Side-chain swaps in a nanobody directed at a BON domain

The target, a BON domain-containing protein from Bacillota: MALEEDVLKEFWGQVKADPDLAAQAITARFEGRVVYLSGTCATWDQVVRCGHIAGALPGVKGVINDLKTRG

The starting nanobody: QVQLVESGGGLVQPGGSLRLSCAASGSIFSLRSYGWYRQAPGKQRELVAHISSGGSTYYADSVKGRFTISRDNAKNTVYLQMNSLKPEDTAVYYCNEGLSYRDSRGRIILFPSDSWGQGTQVTVSS

Modelled complex:
């Protein structure tokens, strides 16, 4: 079972390594093997990519992607 | 413009059962996916169960084996049957209509809608 801190540390490591995502106002938490994403991104592509990053992490069973675009 | 009305909550003893209902209107129900979420005092909202338009289900580990999500397309209603209730199940329960898919590895990806009802309170107390 992956610890919440380890999963979120890996999530943020990938997000901050991507200049396109690093500047976005993203909030993430991990509970019950589900990543919950909220906040805003400039584009839908950024929203989808955050969801894919979260979903690919070891120990993640699902993603609730509540990120919104800044229209 | 979906409208969602949750009902069926109440006060029950540990080990008891409740059935929650979510009446949906303003959309084509048979084409939509629905989820039950809950929010306990001082905590953030969490996914409890999800059912796709095709009937595929997902359950949080904390409720698997105890809760059953179902849908009745004739009544435009989603249900959550809650058995073997525990004090930690105490929360306001919300339903939500949203987009969902499973990735190639079977992980569920959900995009909740911005429309939330008032919820229905479930209290499990001895």
């Amino acid at each position: 079972m992956a610890l919440e801190e380890d999963v979120l540390k890996e999530f943020w490591g990938q997000v901050k390594a991507d200049p396109d995502l690093a500047a976005q106002a993203i909030t993430a938490r991990f509970e019950g093997r589900v990543v919950y994403l909220s906040g805003t991104c400039a584009t839908w592509d950024q929203v989808v990519r955050c969801g894919h990053i979260a979903g690919a992490l070891p120990g993640v069973k699902g993603v609730i992607n509540d990120l919104k675009t800044r229209g | 413009q979906v409208q969602l009305v949750e009902s069926g909550g109440g006060l029950v003893q540990p080990g008891g059962s409740l059935r929650l209902s979510c009446a949906a209107s303003g959309s084509i129900f048979s084409l939509r996916s629905y989820g039950w979420y809950r929010q306990a005092p001082g905590k953030q909202r969490e996914l409890v169960a999800h059912i796709s338009s095709g009937g595929s289900t997902y359950y949080a580990d904390s409720v698997k084996g105890r809760f059953t999500i179902s849908r009745d397309n004739a009544k435009n209603t989603v249900y959550l049957q809650m058995n073997s209730l525990k004090p930690e199940d105490t929360a306001v329960y919300y339903c939500n209509e949203g987009l969902s898919y499973r990735d190639s590895r079977g992980r569920i990806i959900l995009f909740p809608s911005d429309s939330w009802g008032q919820g229905t309170q479930v209290t499990v107390s001895s």

The site spans a helical stretch of the target from Trp44 to Ala56, the loop after it, a strand from Gly62 to Asn65, and nearby strand and loop residues. Numbering is sequential along each chain, without antibody conventions. Every structure and every gain, loss or tie described here is a computational estimate, not a measurement. Each variant is built on and compared with the reference, the best design so far. The first reference is the starting nanobody, for which no binding pose is reliably modelled.

Introducing Y58E in CDR2 and D114Q in CDR3 decreases the binder's predicted affinity. One swap adds a negative charge and the other removes one, but neither design has a dependable pose, so contacts cannot explain the decline.

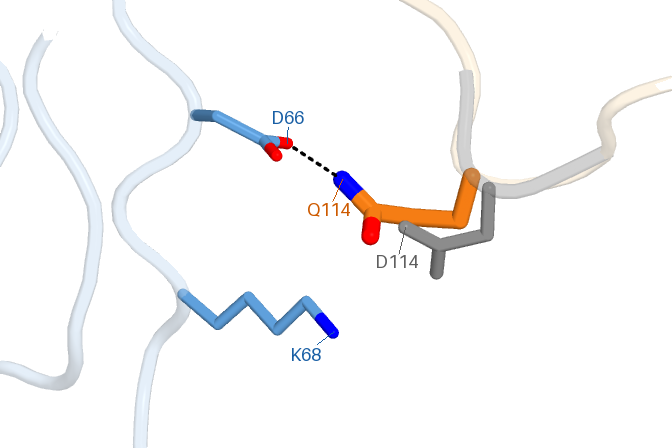
D114Q near target Asp66 and Lys68, with the old side chain gray, the new one orange and target residues blue. Each close-up shows one of several predicted models, with close polar atoms joined by dashes; the description keeps to bonds found in a majority of the models.

The modelled effect of F111L, in CDR3, is to weaken binding. Leucine keeps the position hydrophobic while giving up the aromatic ring, and the binder still finds no settled placement.

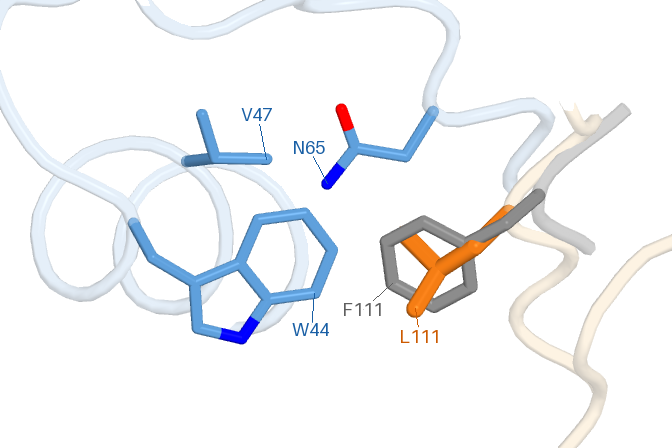
F111L with target Trp44, Val47 and Asn65.

For the F111M variant, predicted affinity declines. Flexible methionine also leaves the pose unresolved, so there are no contacts to interpret.

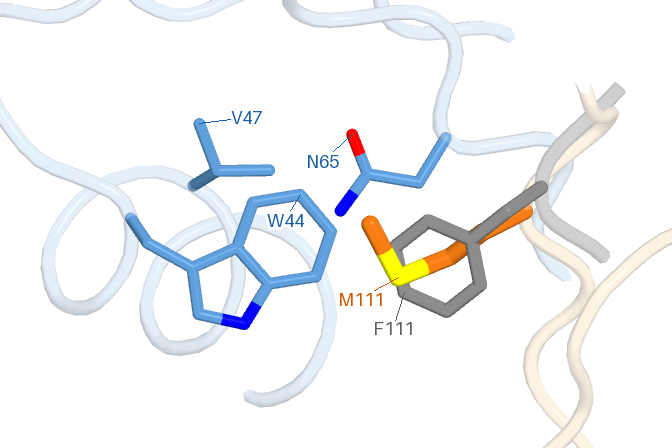
F111M with target Trp44, Val47 and Asn65.

The variant with Y101I and R107H, both in CDR3, is expected to lose affinity. It gives up an aromatic ring and a long cationic side chain, but without a reliable pose neither loss can be blamed.

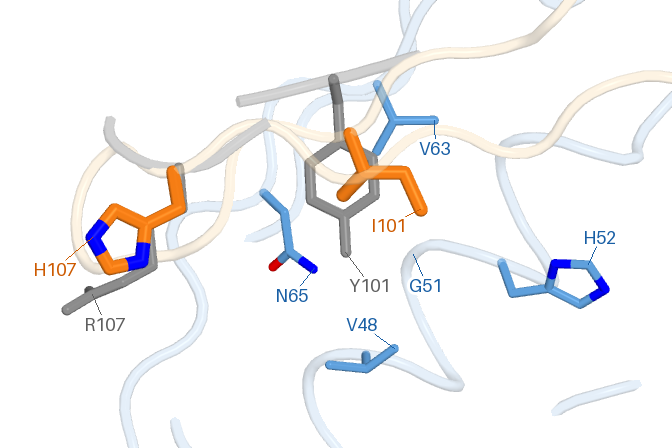
Y101I and R107H near target Val48, Gly51, His52, Val63 and Asn65, with the old binder laid onto the new pose.

Introducing L99F and F111Y into CDR3 increases predicted affinity, and the pair is carried forward. A defined pose now appears, with both new rings against target Trp44. Binder Tyr111 also touches target Asn65 and hydrogen-bonds to it. Tyrosine plausibly suits this mix of aromatic and polar neighbours, although its share cannot be separated from that of binder Phe99.

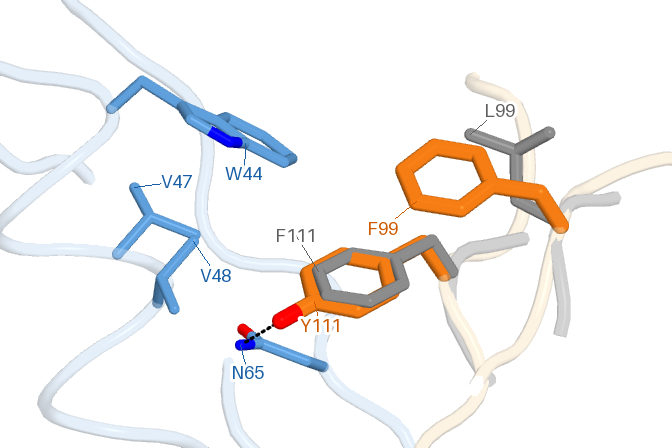
L99F and F111Y with target Trp44, Val47, Val48 and Asn65.

Together, R32Y in CDR1 and R105N in CDR3 strengthen modelled binding, giving a new reference. Binder position 32 has no lasting target contact before or after. Binder Arg105 only grazes target Ala56, and its replacement grazes Gly55 as well. These faint contacts do little to explain the gain.

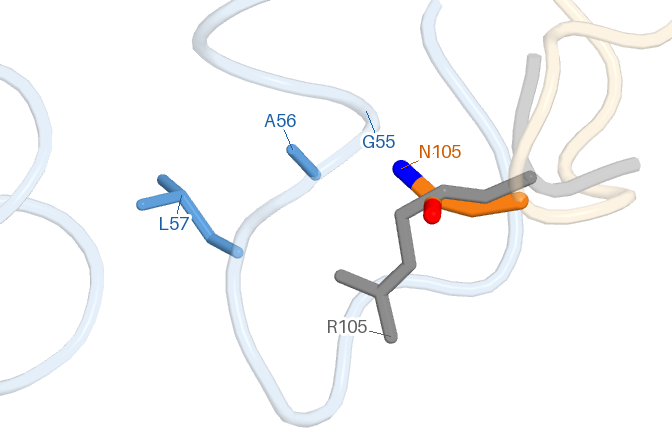
R105N with target Gly55, Ala56 and Leu57.

For the variant combining Y58S and D114Y, predicted affinity falls sharply. In the reference, binder Tyr58 rests against target Lys61, while binder Asp114 forms a salt bridge with target Lys68 despite lying near the like-charged Asp66. The variant has no reliable pose, which could reflect the missing ring, the missing charge or both.

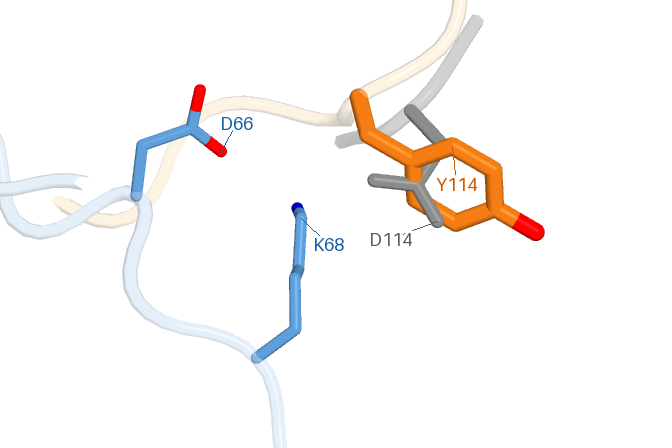
D114Y near target Asp66 and Lys68, with the variant laid onto the earlier design's pose.

The L110I variant, altered in CDR3, is expected to gain a great deal of affinity and becomes the reference. Both leucine and isoleucine form backbone hydrogen bonds with target Val63 and Asn65 and lie against Ile64, which now also meets the binder's framework Tyr37. Isoleucine is beta-branched and favors an extended backbone, so it may steady this pairing with the target strand.

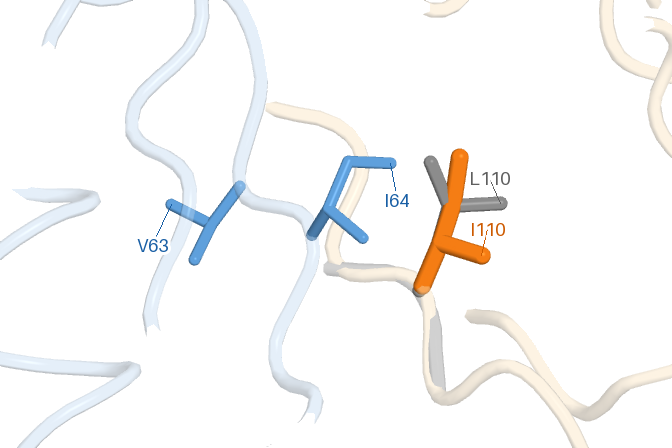
L110I with target Val63 and Ile64.

Introducing D103L into CDR3 increases predicted affinity, and the swap is kept. The aspartate only brushes target Gly55, whereas leucine settles against both His52 and Gly55. Glycine leaves the helix surface exposed, and a nonpolar side chain probably covers it at less cost than a carboxylate. Nearby, binder Asn105 gains a hydrogen bond to the backbone of target Gly55. Binder Arg107 gains one to the backbone of target Leu57 and shifts its packing from Gly55 to Val60.

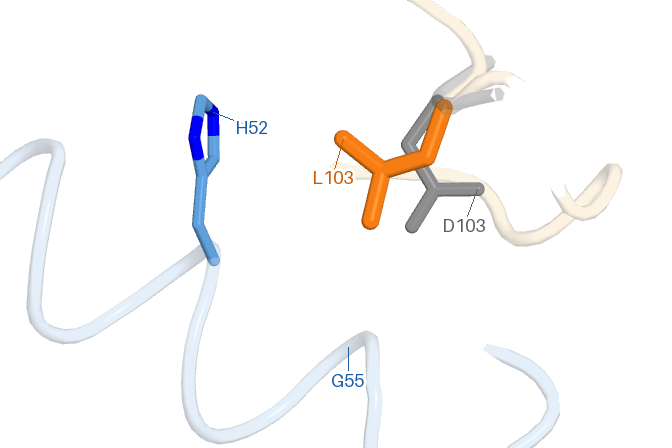
D103L with target His52 and Gly55.

With Y101N and R107I, modelled binding is comparable to the reference, which stays in place. Binder position 101 loses its hydrogen bond and packing with target His52. Position 107 loses its hydrogen bonds to the backbone of target Gly55, Ala56, Leu57 and Val60, and the isoleucine instead lies against Gly55, Lys61 and Gly62. Binder Ile108 also loses its backbone bond to target Lys61. New packing, including that of binder Ile109 against target Gly51 and His52, may offset these losses.

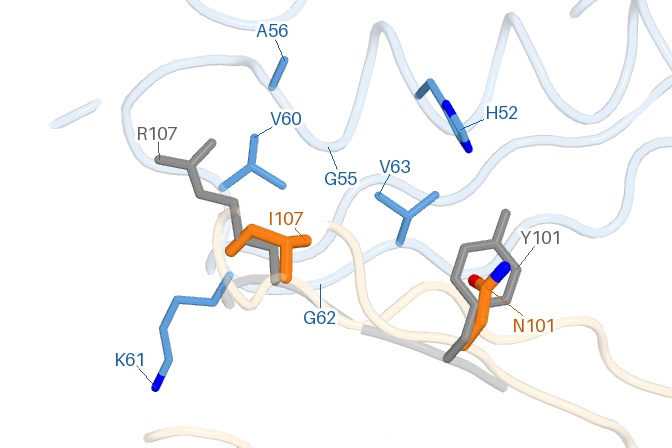
Y101N and R107I with target His52, Gly55, Ala56, Val60, Lys61, Gly62 and Val63.

For the variant with I110V and Y111R, predicted affinity drops steeply. No dependable pose remains to preserve the strand pairing or the contacts with target Trp44 and Asn65. Valine keeps the beta branch but is smaller, and arginine replaces a ring with a flexible charge. Either change could be responsible.

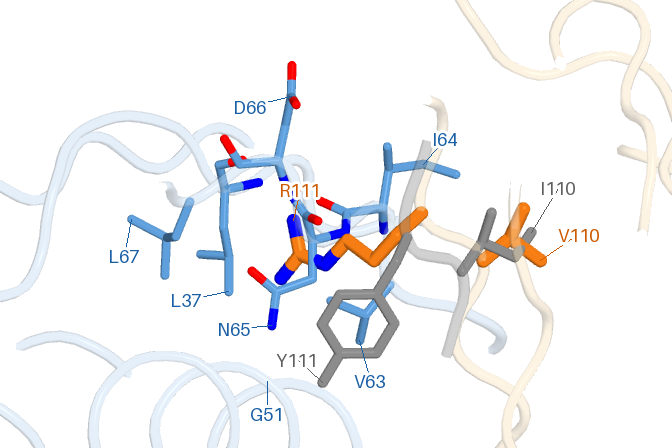
I110V and Y111R near target Leu37, Gly51 and Val63 through Leu67, with the variant laid onto the earlier design's pose.

The variant carrying Y101G and N105Q is expected to lose affinity. Binder Gly101 cannot reach target His52, Gln105 lacks the asparagine's bond to the backbone of target Gly55, and binder Arg107 loses its bond to target Leu57. Binder Ile109 gains packing against target Gly51 and Asn65, apparently too little to compensate. Since Tyr101 was replaced earlier without a net cost, its removal need not be the cause.

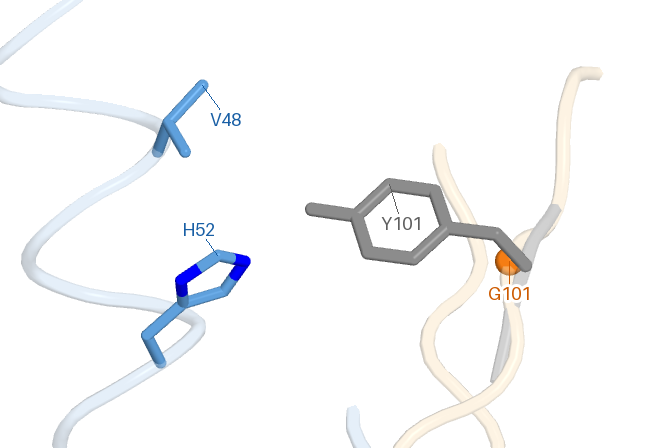
Y101G with target Val48 and His52.

Introducing Y58W and Y59E into CDR2 leaves predicted affinity essentially unchanged, and neither swap is kept. The tryptophan retains the contact with target Lys61 and extends to Val34. Binder position 59, previously without a lasting contact, gains a backbone hydrogen bond to target Lys61, while binder Ile108 loses its own. These changes may roughly cancel.

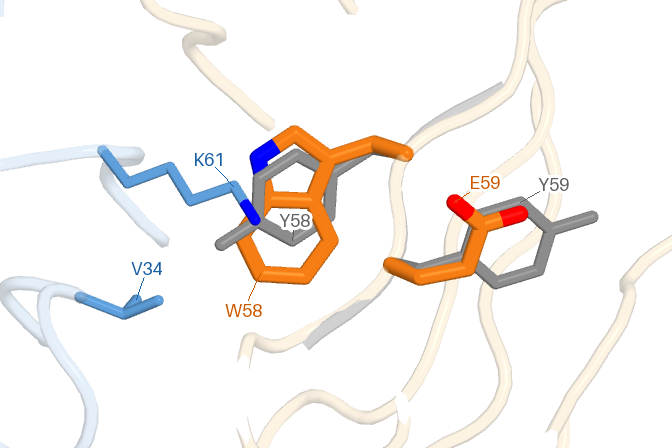
Y58W and Y59E with target Val34 and Lys61.

The modelled effect of Y58E with L103F is a large reduction in binding. Binder Glu58 makes no lasting contact with target Lys61, despite the opposite charge. Binder Phe103 touches target His52 and Gly55 as leucine does, and binder Ile109 gains contact with Gly51 and His52. The missing ring at position 58 is a plausible cause, though the bulkier Phe103 may contribute.

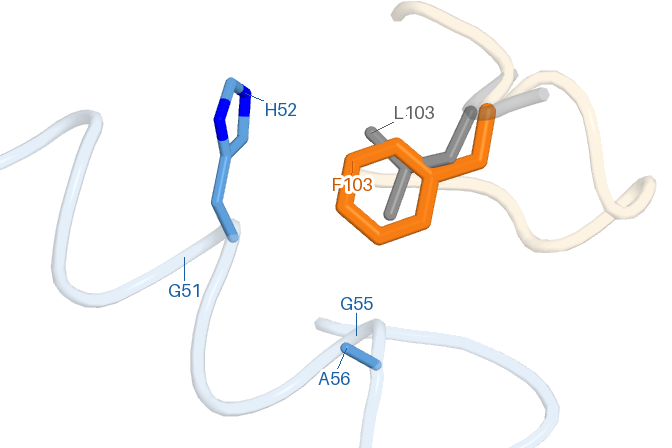
L103F with target Gly51, His52, Gly55 and Ala56.

For the Y58F variant, predicted affinity holds steady, and the reference stands. Phenylalanine lies against target Lys61 and Val34, so the tyrosine hydroxyl appears dispensable. A ring resting on the lysine's hydrocarbon stem may be all that this spot requires.

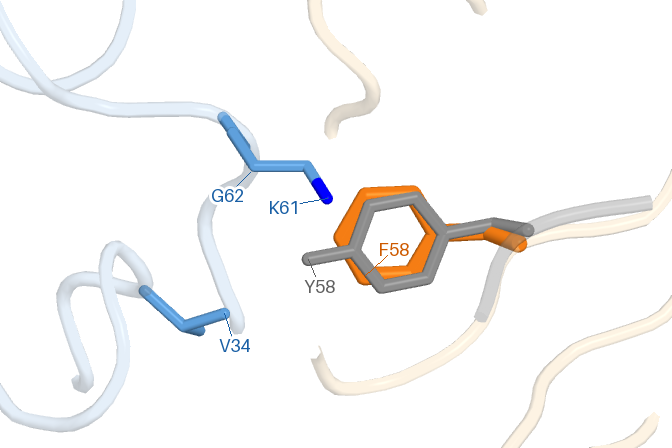
Y58F with target Val34, Lys61 and Gly62.

The Y59D variant is expected to match the affinity of the reference and is not adopted. Tyrosine has no lasting target contact here and aspartate only skims target Lys61, consistent with a position at the margin of the interface.

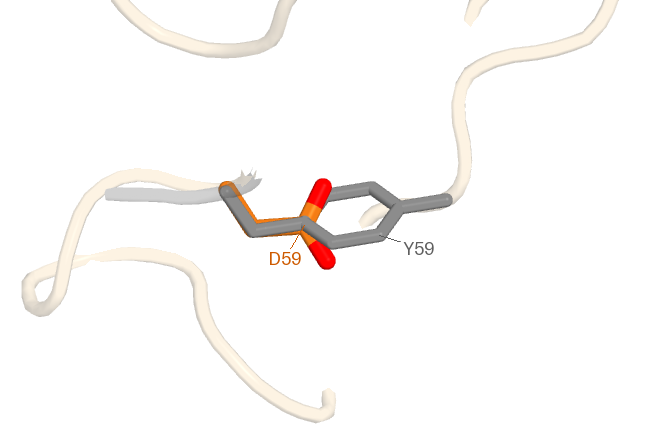
Y59D, with no target residue close enough to be drawn.

Introducing I110E greatly decreases predicted affinity. The isoleucine pairs with target Val63 and Asn65 and covers Ile64, whereas the glutamate variant has no reliable pose. Burying a charge against target Ile64 would be costly and probably disrupts the pairing.

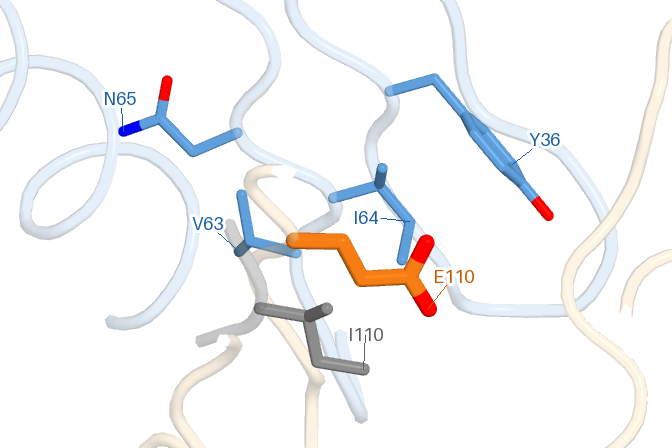
I110E near target Tyr36, Val63, Ile64 and Asn65, with the variant laid onto the earlier design's pose.

The best design overall carries R32Y, L99F, D103L, R105N, L110I and F111Y. It has a confidently modelled interface and is predicted to bind far better than the starting nanobody.

Its sequence: QVQLVESGGGLVQPGGSLRLSCAASGSIFSLYSYGWYRQAPGKQRELVAHISSGGSTYYADSVKGRFTISRDNAKNTVYLQMNSLKPEDTAVYYCNEGFSYRLSNGRIIIYPSDSWGQGTQVTVSS

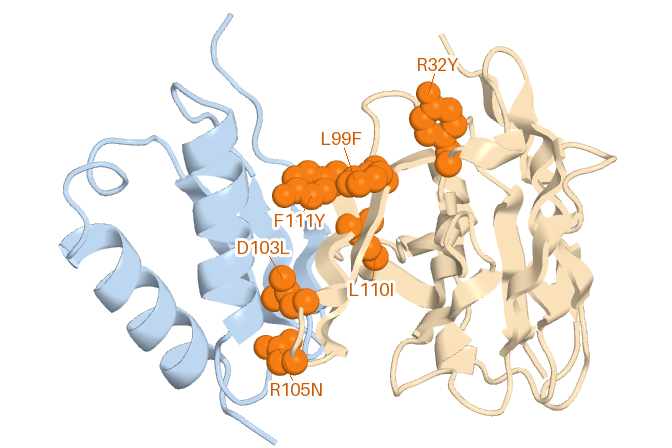
The final complex, with the target pale blue, the binder pale orange and side chains that differ from the start as orange spheres.

The predictions favor a binder whose CDR3 runs alongside the target's strand, with Ile108 and Ile110 making backbone hydrogen bonds to target Lys61, Val63 and Asn65. Target Ile64 is covered by binder Ile110, Pro112 and the framework residues Tyr37 and Leu47. At binder position 110, isoleucine is much preferred to leucine. Tyrosine at 111 suits target Trp44 and Asn65, while Phe99, which arrived with it, makes no steady contact in the final model.

Along the target helix, the predictions favor nonpolar leucine over aspartate at binder position 103, against His52 and Gly55. Binder Tyr101, Asn105 and Arg107 supply hydrogen bonds to this region, although positions 101 and 107 can be changed together without a net loss. Binder position 58 appears to want any aromatic ring against target Lys61, and position 59 is tolerant.

The clearest thing to avoid is an acidic residue at binder position 110. Giving up the ring at 111 is also disfavored. Serine or glutamate at 58, and removal of the Asp114 that pairs with target Lys68, merit caution, though these were tried only alongside other swaps.